The target is a NUDIX domain-containing protein from Candidatus Saccharibacteria.

Target sequence: MTTRKNFRAAVYMLIKQGDKYLVIRRHNTGYRDGQYTVPAGHVDDGESARAAAVRELAEEVGLRAIEADAELVHAMQRHEGEFDYIDFYFNIATWQGKPCICEPDKMDNLRFMTLKELETVGIPGVISALHAISIGERFSSLGV

Starting binder: NDLEEEERRLMRRFRRNSESLARVQELRARVASSEDGGSEEGQRRQAQLGQAIQVYSEIISSLTRRLKAVQRRMARQ

The two are predicted to dock like this:
Amino acid sequence: MTTRKNFRAAVYMLIKQGDKYLVIRRHNTGYRDGQYTVPAGHVDDGESARAAAVRELAEEVGLRAIEADAELVHAMQRHEGEFDYIDFYFNIATWQGKPCICEPDKMDNLRFMTLKELETVGIPGVISALHAISIGERFSSLGV
Amino acid sequence: NDLEEEERRLMRRFRRNSESLARVQELRARVASSEDGGSEEGQRRQAQLGQAIQVYSEIISSLTRRLKAVQRRMARQ
Repeated sequence: MTTRKNFRAAVYMLIKQGDKYLVIRRHNTGYRDGQYTVPAGHVDDGESARAAAVRELAEEVGLRAIEADAELVHAMQRHEGEFDYIDFYFNIATWQGKPCICEPDKMDNLRFMTLKELETVGIPGVISALHAISIGERFSSLGV
Repeated sequence: NDLEEEERRLMRRFRRNSESLARVQELRARVASSEDGGSEEGQRRQAQLGQAIQVYSEIISSLTRRLKAVQRRMARQ
């Protein structure tokens, strides 16, 4: 008997100013509340990962980008709780708009932070991925 | 078929974003009527929520145009 493993696809968007990342603090979600993450979301049915990155960036923080500007820089295979994920990390170097908290019932703070600042306040999986990215790794695993 | 699936996806996104717009509008109204609504922080919060309202309005406008285009194609089947 053989069944294929199911993964959820998620996208994580790196918006940088110098050595700082745009981050938002989770609020009232029931998962990692009070911790900071980069903008992120699930890939919808019938949607490419790049399309999801652009869509989620607009929906969460109000920034407009195009798919051609979303560069894949890292993928993380992650097992957490009951779920397996492939997390796609996109660097987005060009965008339009001013960052906003567009989902205020789920996020309550938006700022730019260095990786060092994030180490004590960020979601551990995101921090691990950012460290891997900083040393040029294109793939990592967590909880696998 | 592919067009019917695309219409369903666009309709779900339209509904989701319309609900998000309604929630942000409600939150701005609550902040405006709160004890701290007239403060600098309350006014700043209301302006940020106004930004979010504009974002969702633009997303909904784009989804509406795309949905109409798909519906026109379906009508030509």

None of these binders was made or tested, so every structure and binding effect below is a prediction.

The first variant, R45F/Q51Y/I59R, was predicted to bind worse than the starting design and found no reliable placement on the target. In the starting binder, Gln51 hydrogen-bonded to the backbone of target Lys98, Ile59 rested on target Ala58 and Glu59, and Arg45 had no lasting contact. Larger side chains may have crowded these sites, but no single replacement could be blamed.

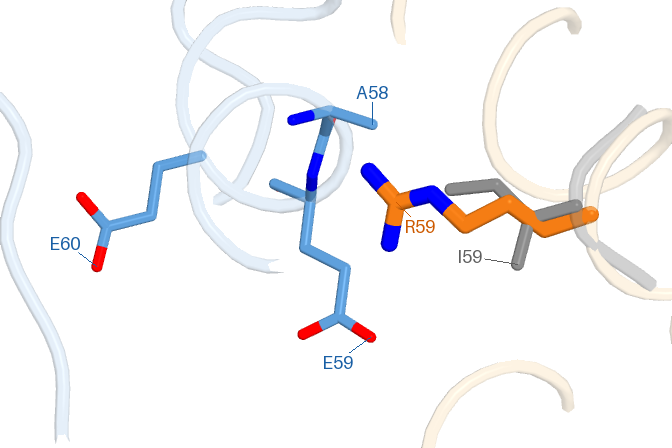
I59R near target Ala58 and Glu59, overlaid on the starting pose, with the old side chain gray, the new one orange and target residues blue. Each close-up shows one of several predicted models, with close polar atoms joined by dashes; some don't hold up in repeat predictions, and the text doesn't count them.

Y56K/S62E, both in the binder's second helix, was predicted to bind far better. Like the tyrosine before it, Lys56 lay against target Cys102 and hydrogen-bonded to the backbone of Glu59. It gave up a hydrogen bond to Cys102 but added a salt bridge to Glu103. Binder position 62 stayed off the target, so the new charge pair was the likelier cause. This variant became the parent sequence.

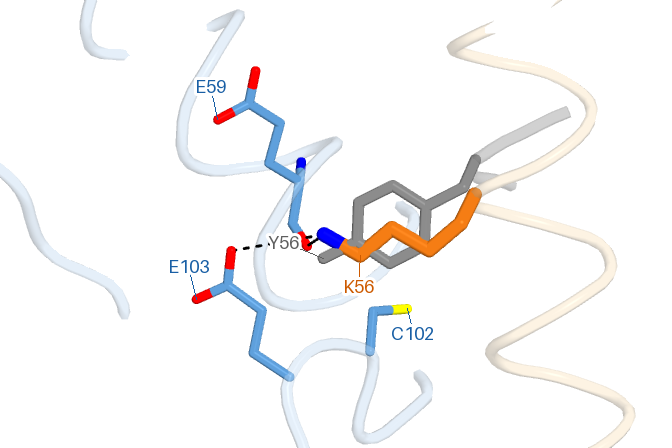
Y56K with target Glu59, Cys102 and Glu103.

N17I/R23A/A52T was predicted to bind far worse than that parent. Isoleucine at binder position 17 could not keep asparagine's hydrogen bond to target Glu59, and Ala23 lost the salt bridge to target Asp105. Thr52 gained a hydrogen bond to the backbone of target Ile101, but the binder's Lys56 no longer packed against Cys102, and its Arg16 traded Asp44 for Glu59.

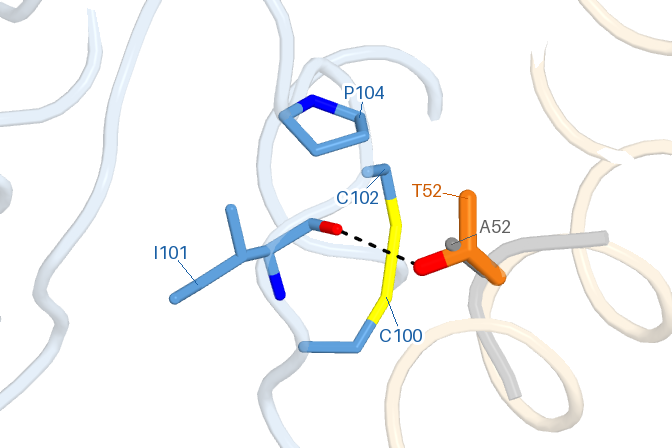
A52T with target Cys100, Ile101 and Cys102.

With I59L/L63N/R73A, predicted binding was essentially unchanged, and the parent sequence was kept. The binder's Leu59 covered target Ala58 and Glu59 as isoleucine had, while positions 63 and 73 had no lasting contact before or after. Binder Asn17 lost its hold on Glu59, perhaps offset by a new salt bridge from binder Glu62 to target Arg64.

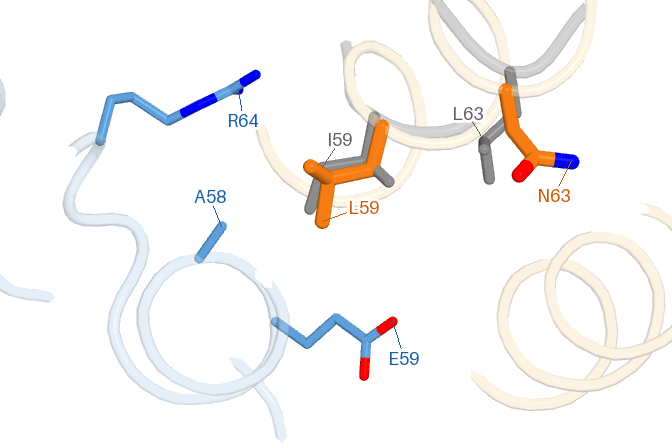
I59L/L63N near target Ala58, Glu59 and Arg64.

R13W/R23L/L27M, all in the first helix, was predicted to bind better. The binder's Arg13 had paired with target Glu59 but sat close to the positive Arg55. Trp13 instead lay against Arg55 and Glu47 and hydrogen-bonded to Asp44, plausibly replacing repulsion with broad contact. Binder Leu23 exchanged a salt bridge for packing on target Asp105, removing a positive charge near Lys106, and Met27 reached Asp105 as well as Pro104. All three were carried forward in the new parent sequence.

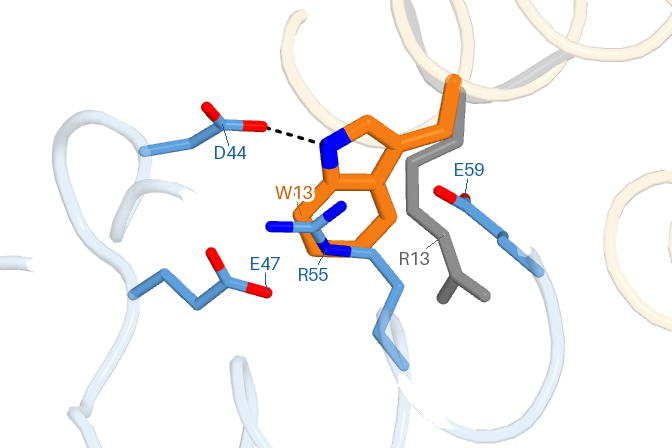
R13W with target Asp44, Glu47, Arg55 and Glu59.

For N1G/L23R/I59L, the prediction was worse binding. Binder position 1 stayed clear of the target and Arg23 restored the salt bridge to target Asp105, but Leu59 now only grazed target Glu59. The binder's Arg9 also left Gly46, and its Trp13 lost the hydrogen bond to Asp44. Since I59L had been tolerated earlier, its effect may have depended on context.

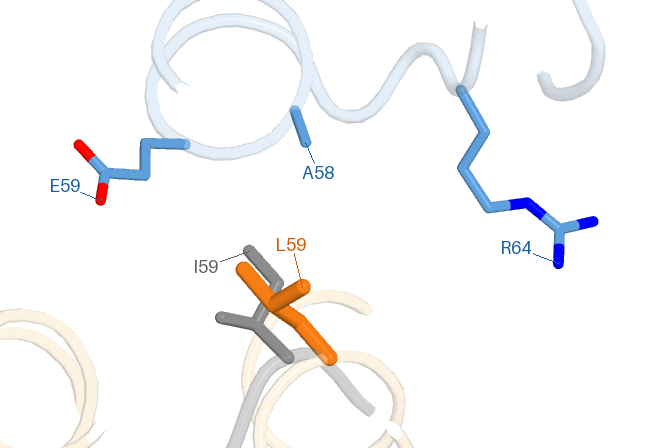
I59L near target Ala58, Glu59 and Arg64.

R16E/K56L/I59E was predicted to bind far worse, with no dependable pose. The replacements removed the side chains that paired with target Asp44 and Glu103, and put a carboxylate where binder Ile59 had met target Ala58 and Glu59. Adding negative charge opposite such an acidic surface was probably unfavorable.

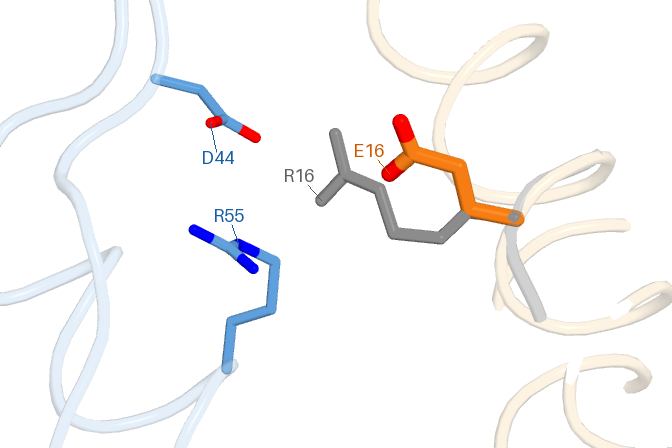
R16E near target Asp44 and Arg55, overlaid on the parent's pose.

R16S/V55T/K56R was also predicted to bind far worse, and the binder settled elsewhere. Its Ser16 hydrogen-bonded to target His131, Thr55 touched Pro124 and Leu142, and Arg56 paired with Glu119. Losing the arginine that reached target Asp44, and making the valine over Gly62, Cys100 and Cys102 more polar, may have loosened the original site.

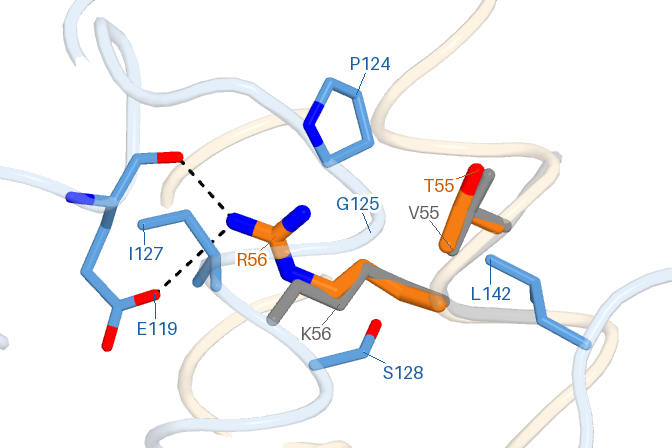
V55T/K56R near target Glu119, Pro124, Ile127 and Leu142, with the parent overlaid on the variant's pose.

Far worse binding was predicted for A52I/K56W, which could not be placed with confidence. The binder's Ala52 and Lys56 had both lain against target Cys102. Two bulkier side chains may not have fitted there, and tryptophan could not supply the charge that matched Glu103.

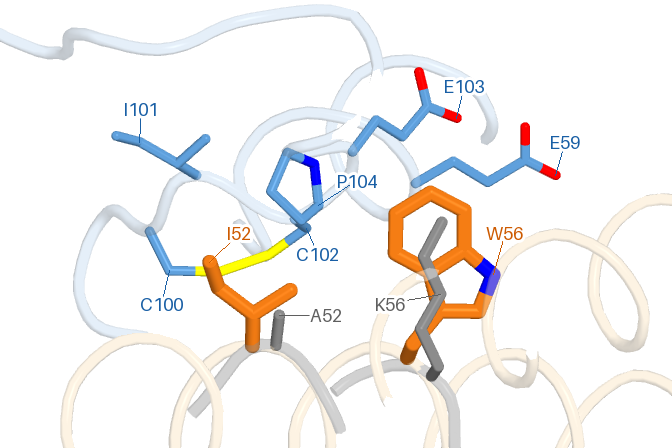
A52I/K56W near target Glu59, Cys102 and Glu103, overlaid on the parent's pose.

R9K/R16E/L23E was predicted to bind far worse, in a shifted pose. Binder Lys9 preserved the hydrogen bond to the backbone of target Gly46, though not arginine's packing. Glu16 lost the link to target Asp44, and Glu23 set a negative charge beside target Asp105. The two glutamates seemed more likely culprits than the conservative lysine.

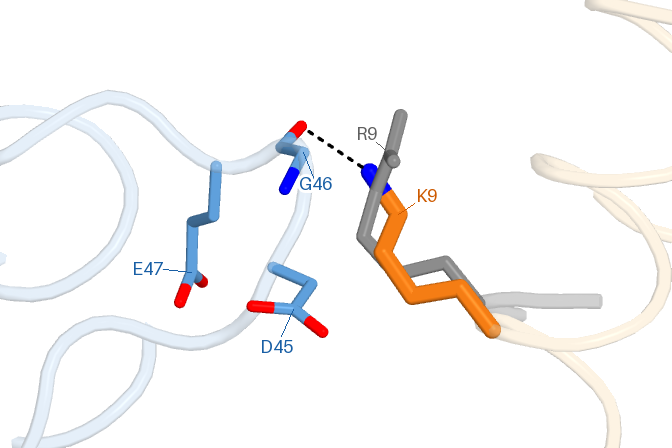
R9K with target Asp45, Gly46 and Glu47.

N17D/A52V/V55M gave a far worse binding prediction and no trustworthy pose. Aspartate at binder position 17 would face target Glu59 with a like charge, where asparagine had offered a hydrogen bond. The other replacements enlarged side chains that already touched target Cys102. Repulsion, crowding or both could have been responsible.

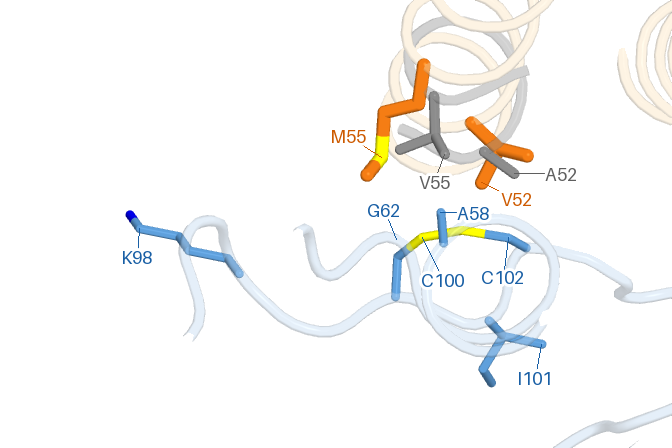
A52V/V55M near target Gly62, Cys100 and Cys102.

L23F/E58Y was predicted to bind worse. Binder Phe23 extended its contact from target Asp105 to Pro104, and Tyr58 lay against target Arg64, which the glutamate had scarcely reached. However, binder Val55 lost touch with Cys100, and Lys56 lost the hydrogen bond to Cys102 that it made in the parent sequence. The added rings may have disturbed the central fit.

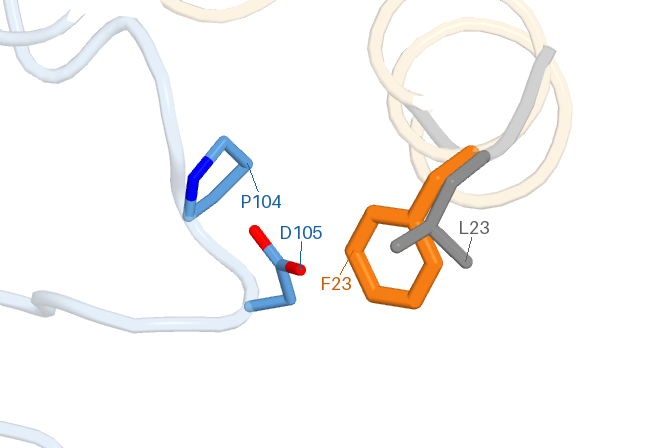
L23F with target Pro104 and Asp105.

D2R/R9M/L23R was predicted to bind about as well as the parent sequence, which stayed in place. Binder position 2 remained away from the target. Met9 still rested on target Gly46 without arginine's hydrogen bond, Arg12 picked one up from the backbone of Asp45, and Arg23 paired with Asp105. Position 23 therefore appeared able to take either leucine or arginine.

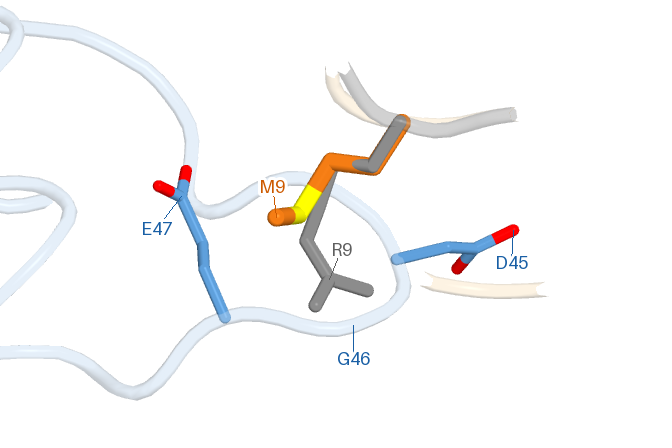
R9M with target Asp45, Gly46 and Glu47.

R16E/L49F/K56R was predicted to bind far worse. Binder Phe49 sat on target Pro104 as leucine had, and Arg56 retained lysine's hydrogen bonds and salt bridge, although not its packing on Cys102. Glu16 lost contact with the target, while binder Arg12 took over Asp44. Every variant lacking Arg16 had fared much worse, suggesting that it mattered, though it was never replaced alone.

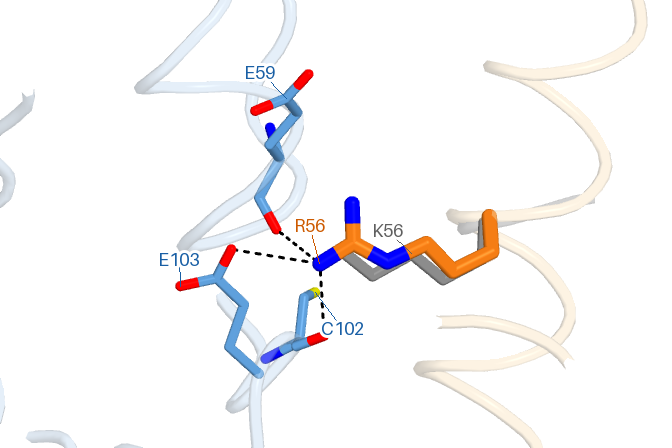
K56R with target Glu59, Cys102 and Glu103.

For R9D/N17Y/E58K, predicted binding was far worse and the pose uncertain. Binder Asp9 would bring negative charge near target Asp45 and Glu47, Tyr17 a large ring where asparagine had met Glu59, and Lys58 positive charge near Arg64. Any of these could have contributed.

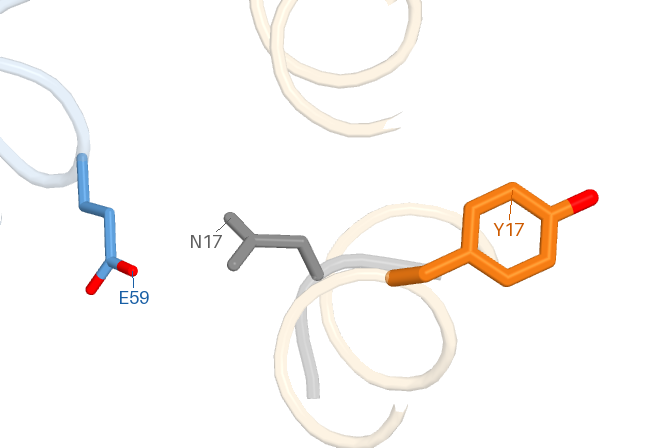
N17Y near target Glu59, overlaid on the parent's pose.

R9Y/L49M made no appreciable difference to predicted binding and was not carried forward. Binder Tyr9 covered target Gly46 and Glu47, hydrogen-bonding to the latter instead of the Gly46 backbone, while Met49 kept the contact with Pro104. Binder Trp13 lost its hydrogen bond to Asp44 but packed against it, so gains and losses may have balanced.

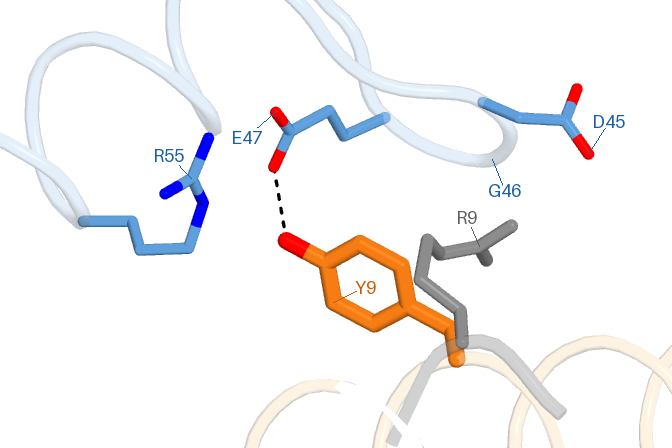
R9Y with target Asp45, Gly46, Glu47 and Arg55.

The best design overall combined Y56K/S62E with R13W/R23L/L27M. It had a confidently modelled interface and was predicted to bind far better than the starting design.

Final binder: NDLEEEERRLMRWFRRNSESLALVQEMRARVASSEDGGSEEGQRRQAQLGQAIQVKSEIISELTRRLKAVQRRMARQ

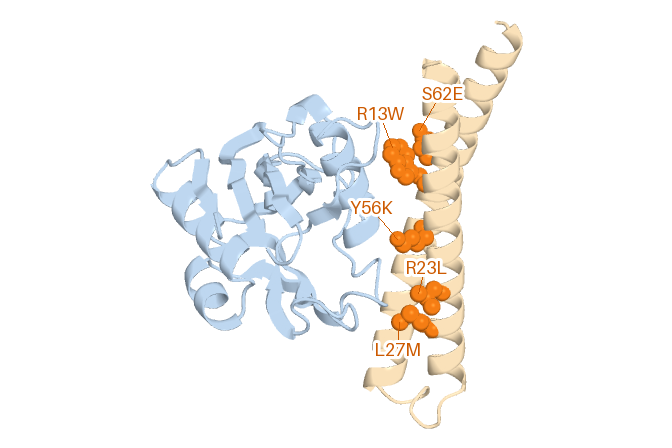
The final complex, with the target pale blue, the binder pale orange and the replaced side chains as orange spheres.

For this target, the predictions favored positive side chains aimed at its acids: lysine at binder position 56 for Glu103, and arginine at 16 for Asp44. They also favored tryptophan at 13 against target Arg55, and a neutral hydrogen-bond donor, asparagine, at 17 for Glu59. Compact nonpolar residues suited the second helix, with binder Ala52 and Val55 on target Cys102 and Ile59 on Ala58 and Glu59. The binder's Val24, Met27 and Leu49 covered target Pro104.

There was more freedom at binder position 9 (arginine, methionine or tyrosine), 23 (leucine or arginine) and 49 (leucine or methionine). The predictions argued against acidic residues at 9, 16, 17, 23 or 59, and against added bulk around target Cys102. Because every variant combined replacements, these preferences remained inferences.